# Designing a strand-faced minibinder against a DUF5615 domain

The target is a DUF5615 domain-containing protein from Bacteroidota, and the binder is a 71-residue minibinder. Everything said here about structure and binding was computed, not measured.

Target sequence: MKALCDVHIAFKVVYFLQKNGIETKHVNELPNGCFTADPEICDFADQGDYVMITKDADFLDSFLLQKSPRKLLKINLGNITTSRLIAILEENIDYLKSFFETNEGCIEIYSDRIFAYKPN

Starting design: MLKRKEALEYIKEFAKSKGMVVYVIFNEKKSLRVILLNEKTGKMIMVYARFNKNGLTDPDAFKIYEVTEVQ

Structure prediction before any mutation:
Amino acid sequence: MKALCDVHIAFKVVYFLQKNGIETKHVNELPNGCFTADPEICDFADQGDYVMITKDADFLDSFLLQKSPRKLLKINLGNITTSRLIAILEENIDYLKSFFETNEGCIEIYSDRIFAYKPN
Amino acid sequence: MLKRKEALEYIKEFAKSKGMVVYVIFNEKKSLRVILLNEKTGKMIMVYARFNKNGLTDPDAFKIYEVTEVQ
């Protein structure tokens, strides 16, 4: 599993994922940094087989309508602390690795539930 | 052309015809996402519908995804 974190995801999350053996980049590390357009981000993620990690519903719509990015993790937790996000990711990290190593698809994280989507 | 309310009613009738119940409704600005559950088998699907100002946006009006809820 490889990951690409959106501009709104803290670098502490990047470091946590790397500690768990997940090759991880932040959008700020791309040539255009935080000015990288959404289609360019999706293309980069798909070309490198990255899981796109985001809070932005536009990426979910792109996944559902255009099947890009092919691998998406959507965070639906509102204005939580970075430490709380890391705790939730840590609790589920084995499931996330297993899912994205074997599937294209989307995982949505809510405070009380997690959904995984695969195309029919 | 189906509007949001009509699309939701269509999805509810579709669920009934498949022996499924509405489990979660996500009403979003430009879309409706409905997770359906078969209570007998535990199978879940998501029905996704995208809207514009005139109703559903295209001939692929409803998209269906397999769903798993992580325990």
């Amino acid at each position: 599993m490889k990951a690409l974190c959106d501009v709104h995801i803290a670098f502490k999350v990047v470091y946590f994922l790397q500690k768990n053996g997940i090759e991880t980049k932040h959008v700020n590390e791309l040539p255009n940094g935080c000015f990288t357009a959404d289609p360019e981000i999706c293309d980069f993620a798909d070309q490198g087989d990255y899981v796109m990690i985001t809070k932005d519903a536009d990426f979910l719509d792109s996944f559902l309508l255009q099947k890009s990015p092919r691998k998406l993790l959507k965070i639906n937790l509102g204005n939580i602390t970075t430490s709380r996000l890391i705790a939730i990711l840590e609790e589920n990290i084995d499931y996330l690795k297993s899912f994205f190593e074997t599937n294209e698809g989307c995982i949505e994280i809510y405070s009380d539930r997690i959904f995984a989507y695969k195309p029919n | 052309m189906l509007k949001r309310k009509e699309a939701l009613e269509y999805i509810k009738e579709f669920a009934k015809s498949k022996g499924m119940v509405v489990y979660v409704i996500f009403n979003e600005k430009k879309s409706l996402r409905v997770i359906l559950l078969n209570e007998k088998t535990g199978k879940m699907i998501m029905v996704y519908a995208r809207f514009n100002k005139n109703g559903l946006t295209d001939p692929d009006a409803f998209k269906i995804y397999e769903v798993t809820e992580v325990q």

The site poses a mixed chemical problem. Its strands offer greasy and aromatic side chains, chiefly the target's Y110, F115 and Y117, while a neighboring helix adds F63, L64 and L65. Charges sit among them: D58, D61 and E108 are acidic, R113 and K118 basic. A binder therefore has to bury hydrophobic surface without stranding those charges.

The starting design lays a sheet against this site. Its fourth strand pairs with the target through backbone hydrogen bonds, from E66 to K118 and T68 to A116, continuing from V70 to I114 in the loop that follows. Binder residues Y23, F26, I35 and V67 cover F115. M46, Y48 and Y65 lie against L64, while R33 and R50 form salt bridges with E108 and D61. This design is the first parent.

## 1. F26W, M44I, Y48N

This design combined F26W on strand 1 with M44I and Y48N on strand 3, and its predicted affinity for the target was far lower than the parent's. In the parent, F26 lay against Y110 and F115; W26 kept Y110 but traded F115 for N76. M44 had only grazed F115, and I44 had no lasting contact. Y48 had hydrogen-bonded to D61 and covered L64 and L65, whereas N48 scarcely reached D61 and L64. The small, polar N48 probably gave up hydrophobic cover, but the three edits cannot be separated. None was kept.

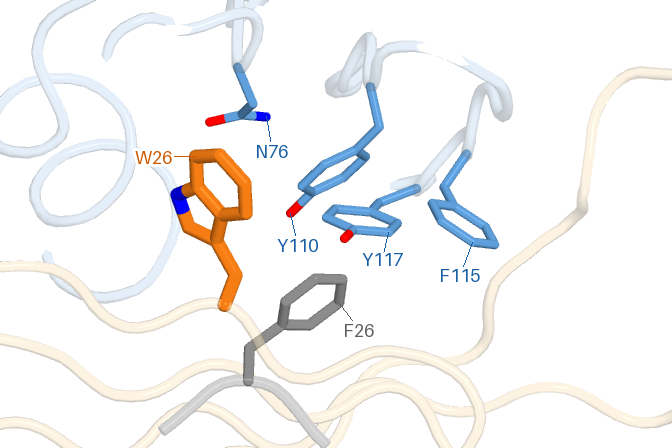
F26W, with the old side chain gray, the new one orange, and the target's N76, Y110, F115 and Y117 blue. Only one of the repeated predictions is pictured each time, with dashes for its possible hydrogen bonds; the text follows the consensus of the predictions, so the two can differ.

## 2. V67Y

For binding to the target, V67Y on strand 4 was predicted to be strongly detrimental. V67 sat against F115 and Y117 in the parent. Y67 still touched both and added a hydrogen bond to E108, yet F26 and I35 lost their contacts with F115. A likely reading is that the larger ring displaced neighbors that shared the same aromatic surface, costing more than the new bond returned. The parent stayed as it was.

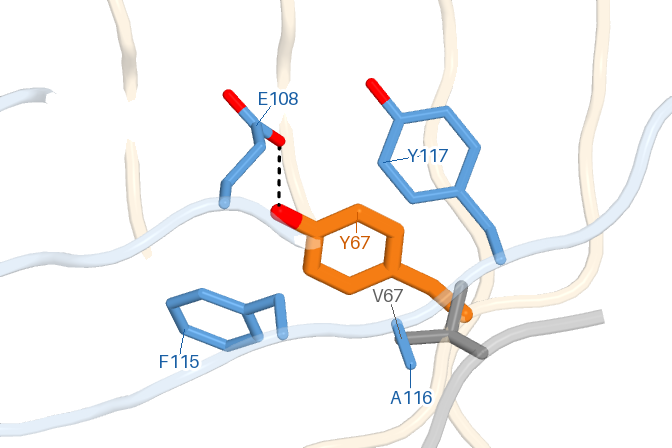
V67Y beside the target's E108, F115, A116 and Y117.

## 3. K18E

In the K18E variant, the bond with the target was predicted to be about as strong as in the parent. Position 18 is on the binder's helix, and neither K18 nor E18 had a lasting contact with the target. Reversing a charge this far from the interface would be expected to matter little. The edit was not carried forward.

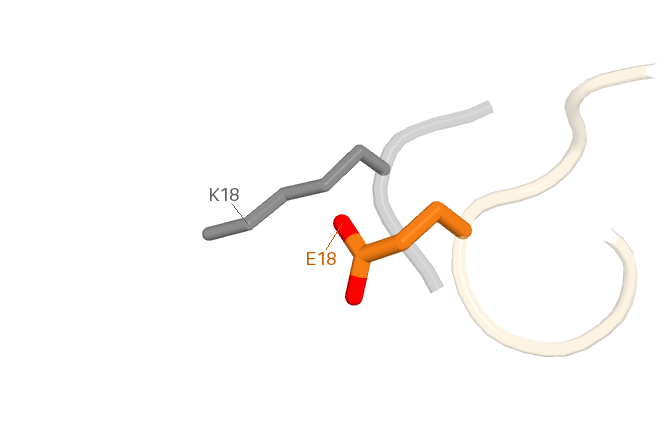
K18E on the binder's helix, with no target residue close enough to be drawn.

## 4. I35Y

With I35Y, on strand 2, predicted affinity for the target fell far below the parent's. I35 covered F115. Y35 kept that contact, reached Y117 as well, and formed hydrogen bonds to E108 and Y117. On contacts alone this looks like a gain, so the contacts do not explain the result. One possibility is that the bulkier, more polar side chain fits poorly where a compact hydrophobic one had been. I35 was retained.

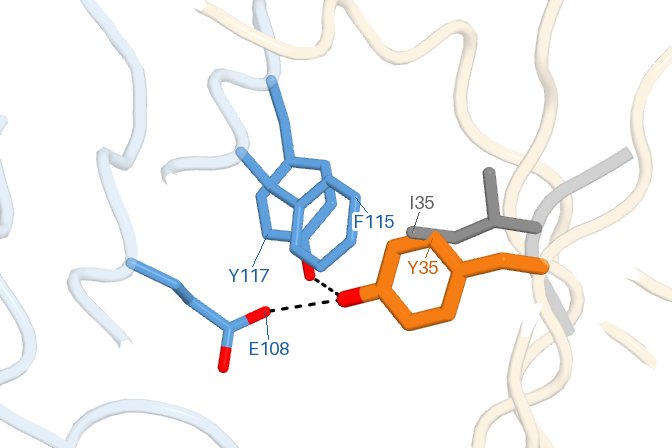
I35Y beside the target's E108, F115 and Y117.

## 5. T68V

T68V, on strand 4, was predicted to be neutral for binding to the target. Residue 68 meets the target through its backbone, which hydrogen-bonds to the backbone of A116, and V68 preserved that pairing. Since the recorded contact does not involve the side chain, exchanging a polar one for a hydrophobic one of similar size plausibly changed little. The parent kept T68.

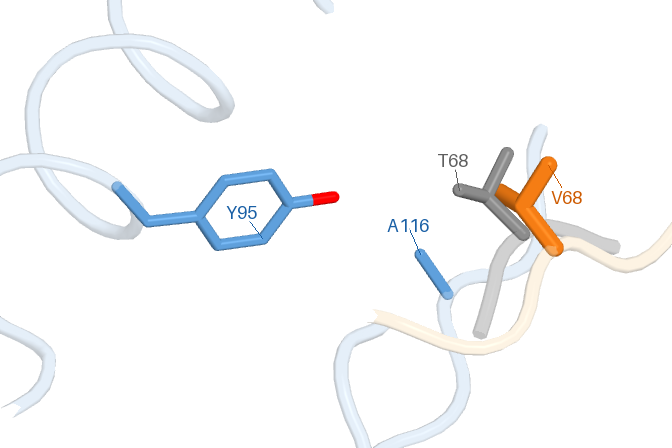
T68V beside the target's Y95 and A116.

## 6. Y23R

In the Y23R variant, the bond with the target was predicted to be weaker than in the parent. Y23, on strand 1, rested against F115; R23 had no lasting contact with the target. The loss of an aromatic partner for F115 is the probable cause, and a positive charge close to the target's own R113 is unlikely to have helped. Y23 stayed in the parent.

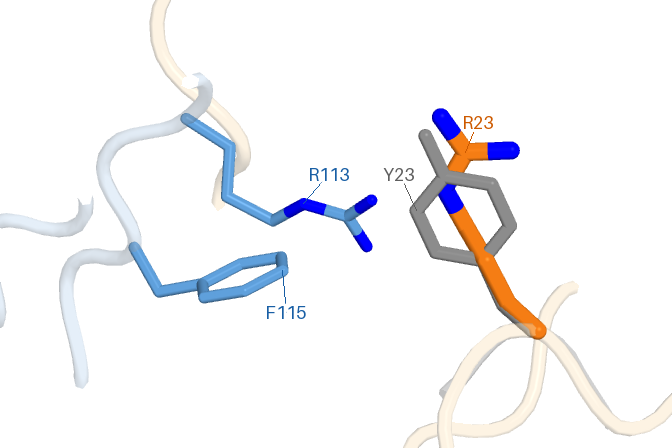
Y23R beside the target's R113 and F115.

## 7. V67F

V67F returned to strand 4, and its predicted affinity for the target was far lower than the parent's. F67 touched F115 and Y117, just as V67 had. Around it, however, Y23 and I35 let go of F115, although E69 gained a salt bridge with R113. As with the tyrosine tried here earlier, the added ring seems to have crowded out neighboring contacts. Because phenylalanine lacks the hydroxyl group, size is the more likely problem. V67 remained.

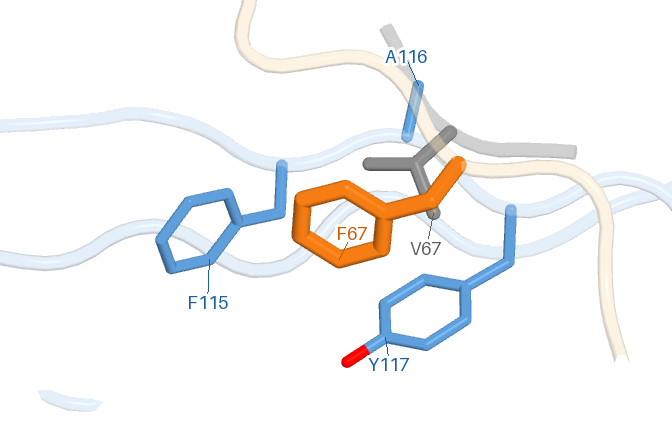
V67F beside the target's F115, A116 and Y117.

## 8. M46Y, Y48V, V70F

This design joined M46Y and Y48V on strand 3 with V70F in the loop after strand 4, and for binding to the target the set was predicted to be strongly detrimental. In the parent, M46 lay against L64 and Y117; Y48 covered L64 and L65 and hydrogen-bonded to D61; V70 met Y95 and I114 and paired with I114 through its backbone. The model did not place the new side chains reliably enough to read their contacts. Y48V certainly removes a hydroxyl group and an aromatic ring, but the blame cannot be divided among the three. All were dropped.

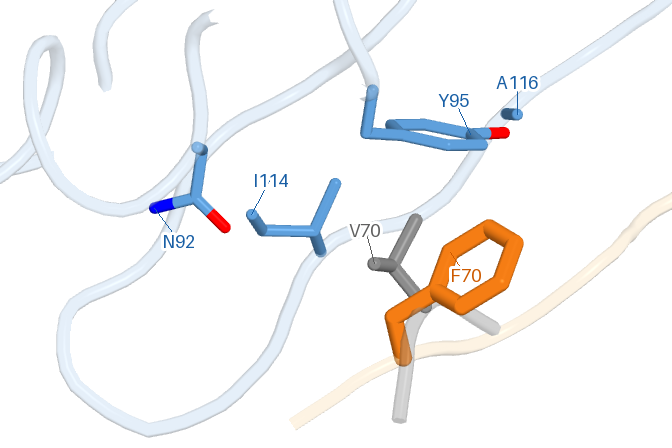
V70F beside the target's N92, Y95, I114 and A116.

## 9. Y23I

In the Y23I variant, the bond with the target was predicted to be weaker than in the parent. Y23 had covered F115, while I23 only brushed R113. V24 moved onto F115 and E69 formed a salt bridge with R113, but F26 lost F115 and R33 lost its hydrogen bond to Y110. Isoleucine is hydrophobic yet smaller and not aromatic, so hydrophobicity alone was apparently not enough at this position. Y23 was kept again.

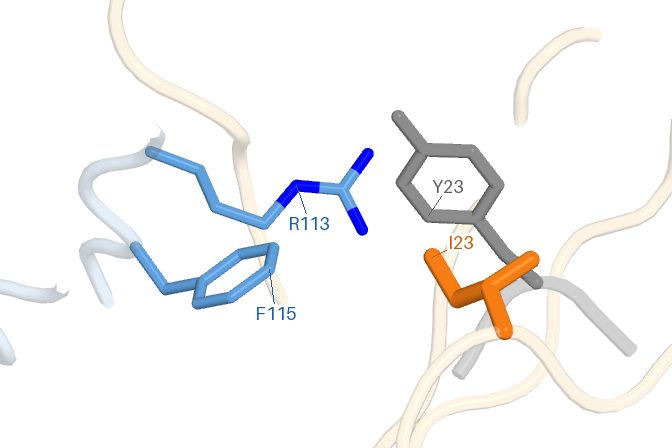
Y23I beside the target's R113 and F115.

## 10. Y48R

Y48R, on strand 3, had a predicted affinity for the target lower than the parent's. R48 still covered L64 and L65, and it replaced the tyrosine's hydrogen bond to D61 with a salt bridge. That exchange might have seemed favorable, but R50 already paired with D61 in the parent, so a second positive charge may have added little while the aromatic ring was lost. The parent kept Y48.

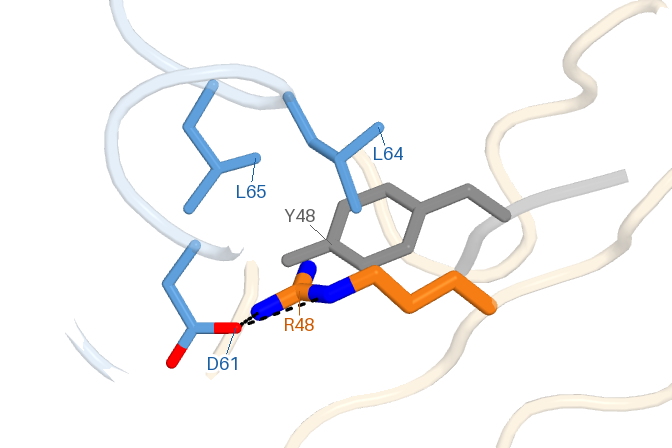
Y48R beside the target's D61, L64 and L65.

## 11. I45T

For binding to the target, I45T was predicted to be detrimental. I45, on strand 3, only skimmed N120, and T45 had no lasting contact. So small a change at the interface does not account for the result; the loss of hydrophobic bulk may have affected the binder itself, though the contacts cannot show this. I45 stayed.

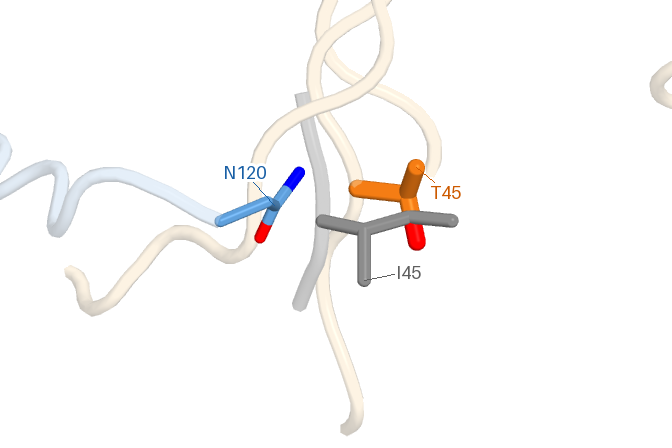
I45T beside the target's N120.

## 12. E69Q

In the E69Q variant, the bond with the target was predicted to be about as strong as in the parent. E69, on strand 4, lay against F115, and Q69 did the same; nearby, Q71 picked up a contact with I114. Glutamine is close to glutamate in size, which fits the unchanged packing, and the parent's E69 had no salt bridge to lose. The edit was not adopted.

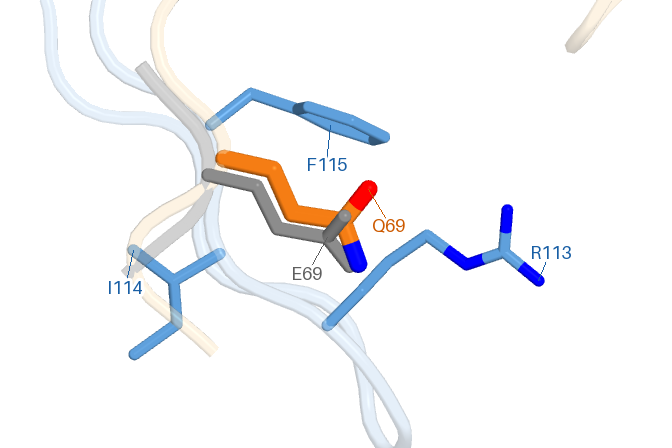
E69Q beside the target's R113, I114 and F115.

## 13. Y65W

Y65W, on strand 4, had a higher predicted affinity for the target than the parent. Y65 had covered L64 and P119, with its side chain hydrogen-bonded to the backbone of L64. W65 held both residues and spread onto F63, K67 and K118, though the hydrogen bond no longer appeared. I64 also gained N120, while V67 lost F115. The larger aromatic surface is the likely source of the gain. Y65W was carried forward into a new parent.

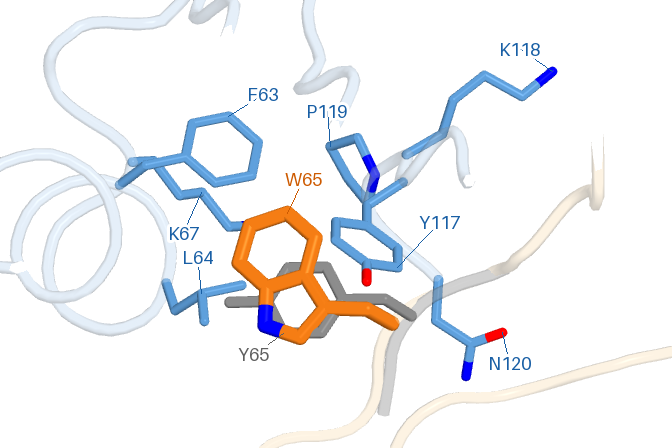
Y65W beside the target's F63, L64, K67, Y117, K118, P119 and N120.

## 14. V70K

For binding to the target, V70K was predicted to be beneficial when added to the Y65W parent. K70, in the loop after strand 4, kept V70's contacts with Y95 and I114 and its backbone pairing with I114, then added a hydrogen bond to N92. A long side chain with a polar end plausibly suits this spot, offering both hydrophobic contact and a polar partner. The new parent carried Y65W and V70K.

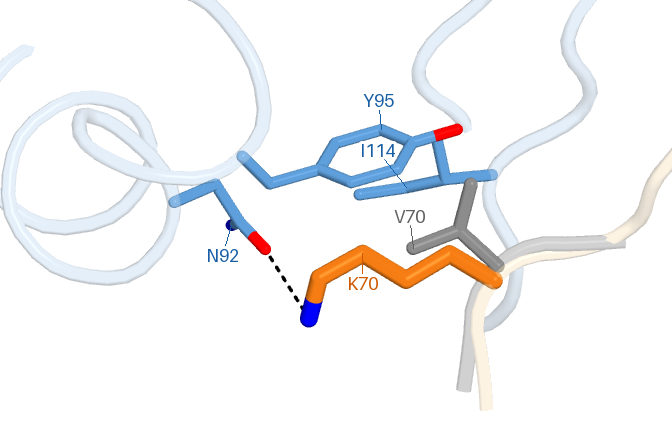
V70K beside the target's N92, Y95 and I114.

## 15. K43R, R50H, F51L

In this variant, which combined K43R and R50H on strand 3 with F51L in the adjoining loop, the bond with the target was predicted to be stronger than in the parent. R43 gained a hydrogen bond to N120, where K43 had no lasting contact. H50 stayed against L65 but gave up R50's salt bridge with D61. Neither F51 nor L51 made a lasting contact. Elsewhere K30 formed a salt bridge with D58, while E28 sat unfavorably near D61 and E108. The new polar contacts may outweigh the lost one, but no single edit can claim the gain. All three joined the parent.

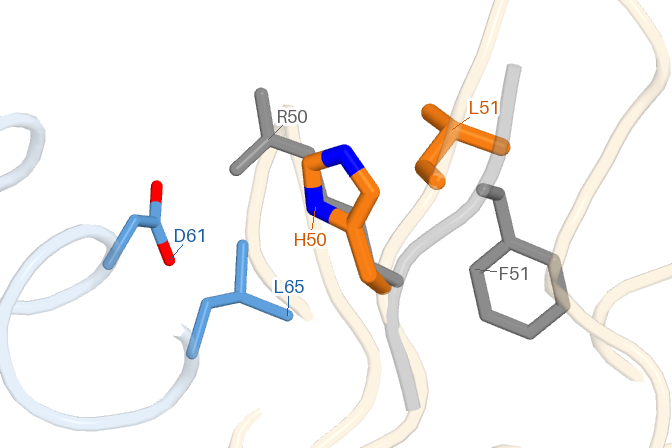
R50H and F51L beside the target's D61 and L65.

## 16. E28V, S31P, I64L

This design brought together E28V on strand 1, S31P on strand 2 and I64L on strand 4, and its predicted affinity for the target was lower than the parent's. V28 removed the negative charge near D61 and E108 but made no lasting contact. P31 grazed D61 as S31 had, and L64 held N120 as I64 had. The salt bridge between K30 and D58 disappeared, which may have contributed, though the edits cannot be told apart. None was kept.

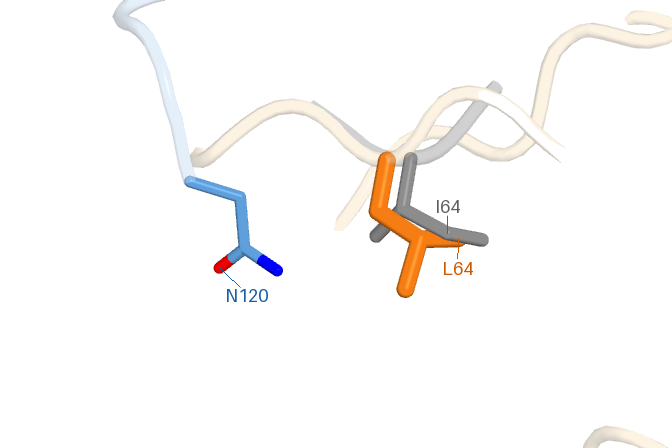
I64L beside the target's N120.

## The final design

The best design was therefore the parent formed by Y65W, V70K, K43R, R50H and F51L. Its binding was predicted to be far stronger than the starting design's.

Final design: MLKRKEALEYIKEFAKSKGMVVYVIFNEKKSLRVILLNEKTGRMIMVYAHLNKNGLTDPDAFKIWEVTEKQ

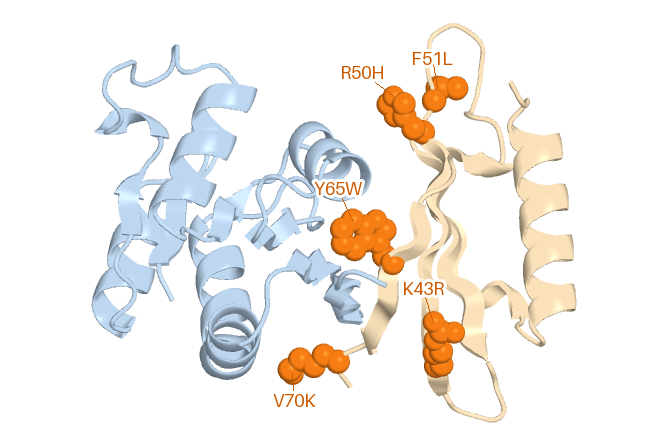
The whole final complex, with the target pale blue, the binder pale orange, and side chains that differ from the start shown as orange spheres.

## What this target wants from a binder

The predictions favor a broad aromatic side chain at 65, where tryptophan covers the target's L64 and P119 and reaches their neighbors. At 70 they favor lysine, long enough to lie along Y95 and I114 and polar enough to meet N92.

Around F115, fit appears to matter more than the number of contacts. The predictions favor tyrosine at 23, where arginine and isoleucine both did worse, and compact hydrophobic residues at 35 and 67, where added rings were costly. They also favor tyrosine at 48, which pairs an aromatic ring with a hydrogen bond to D61; arginine alone was worse there, and asparagine and valine appeared only in poor combinations.

Evidence is thinner elsewhere. F26 and M46 make sensible hydrophobic contacts, but each was changed only alongside other edits. R43, H50 and L51 are supported as a set, not one by one. Positions 18, 68 and 69 tolerated the single edits tried, so they seem to offer some freedom, provided the backbone pairing along strand 4 is preserved.

What the predictions advise against is bulk beside F115 where neighbors already fill the space, loss of the aromatic ring at 23 or 48, and trust in a new hydrogen bond or salt bridge as proof of a better binder.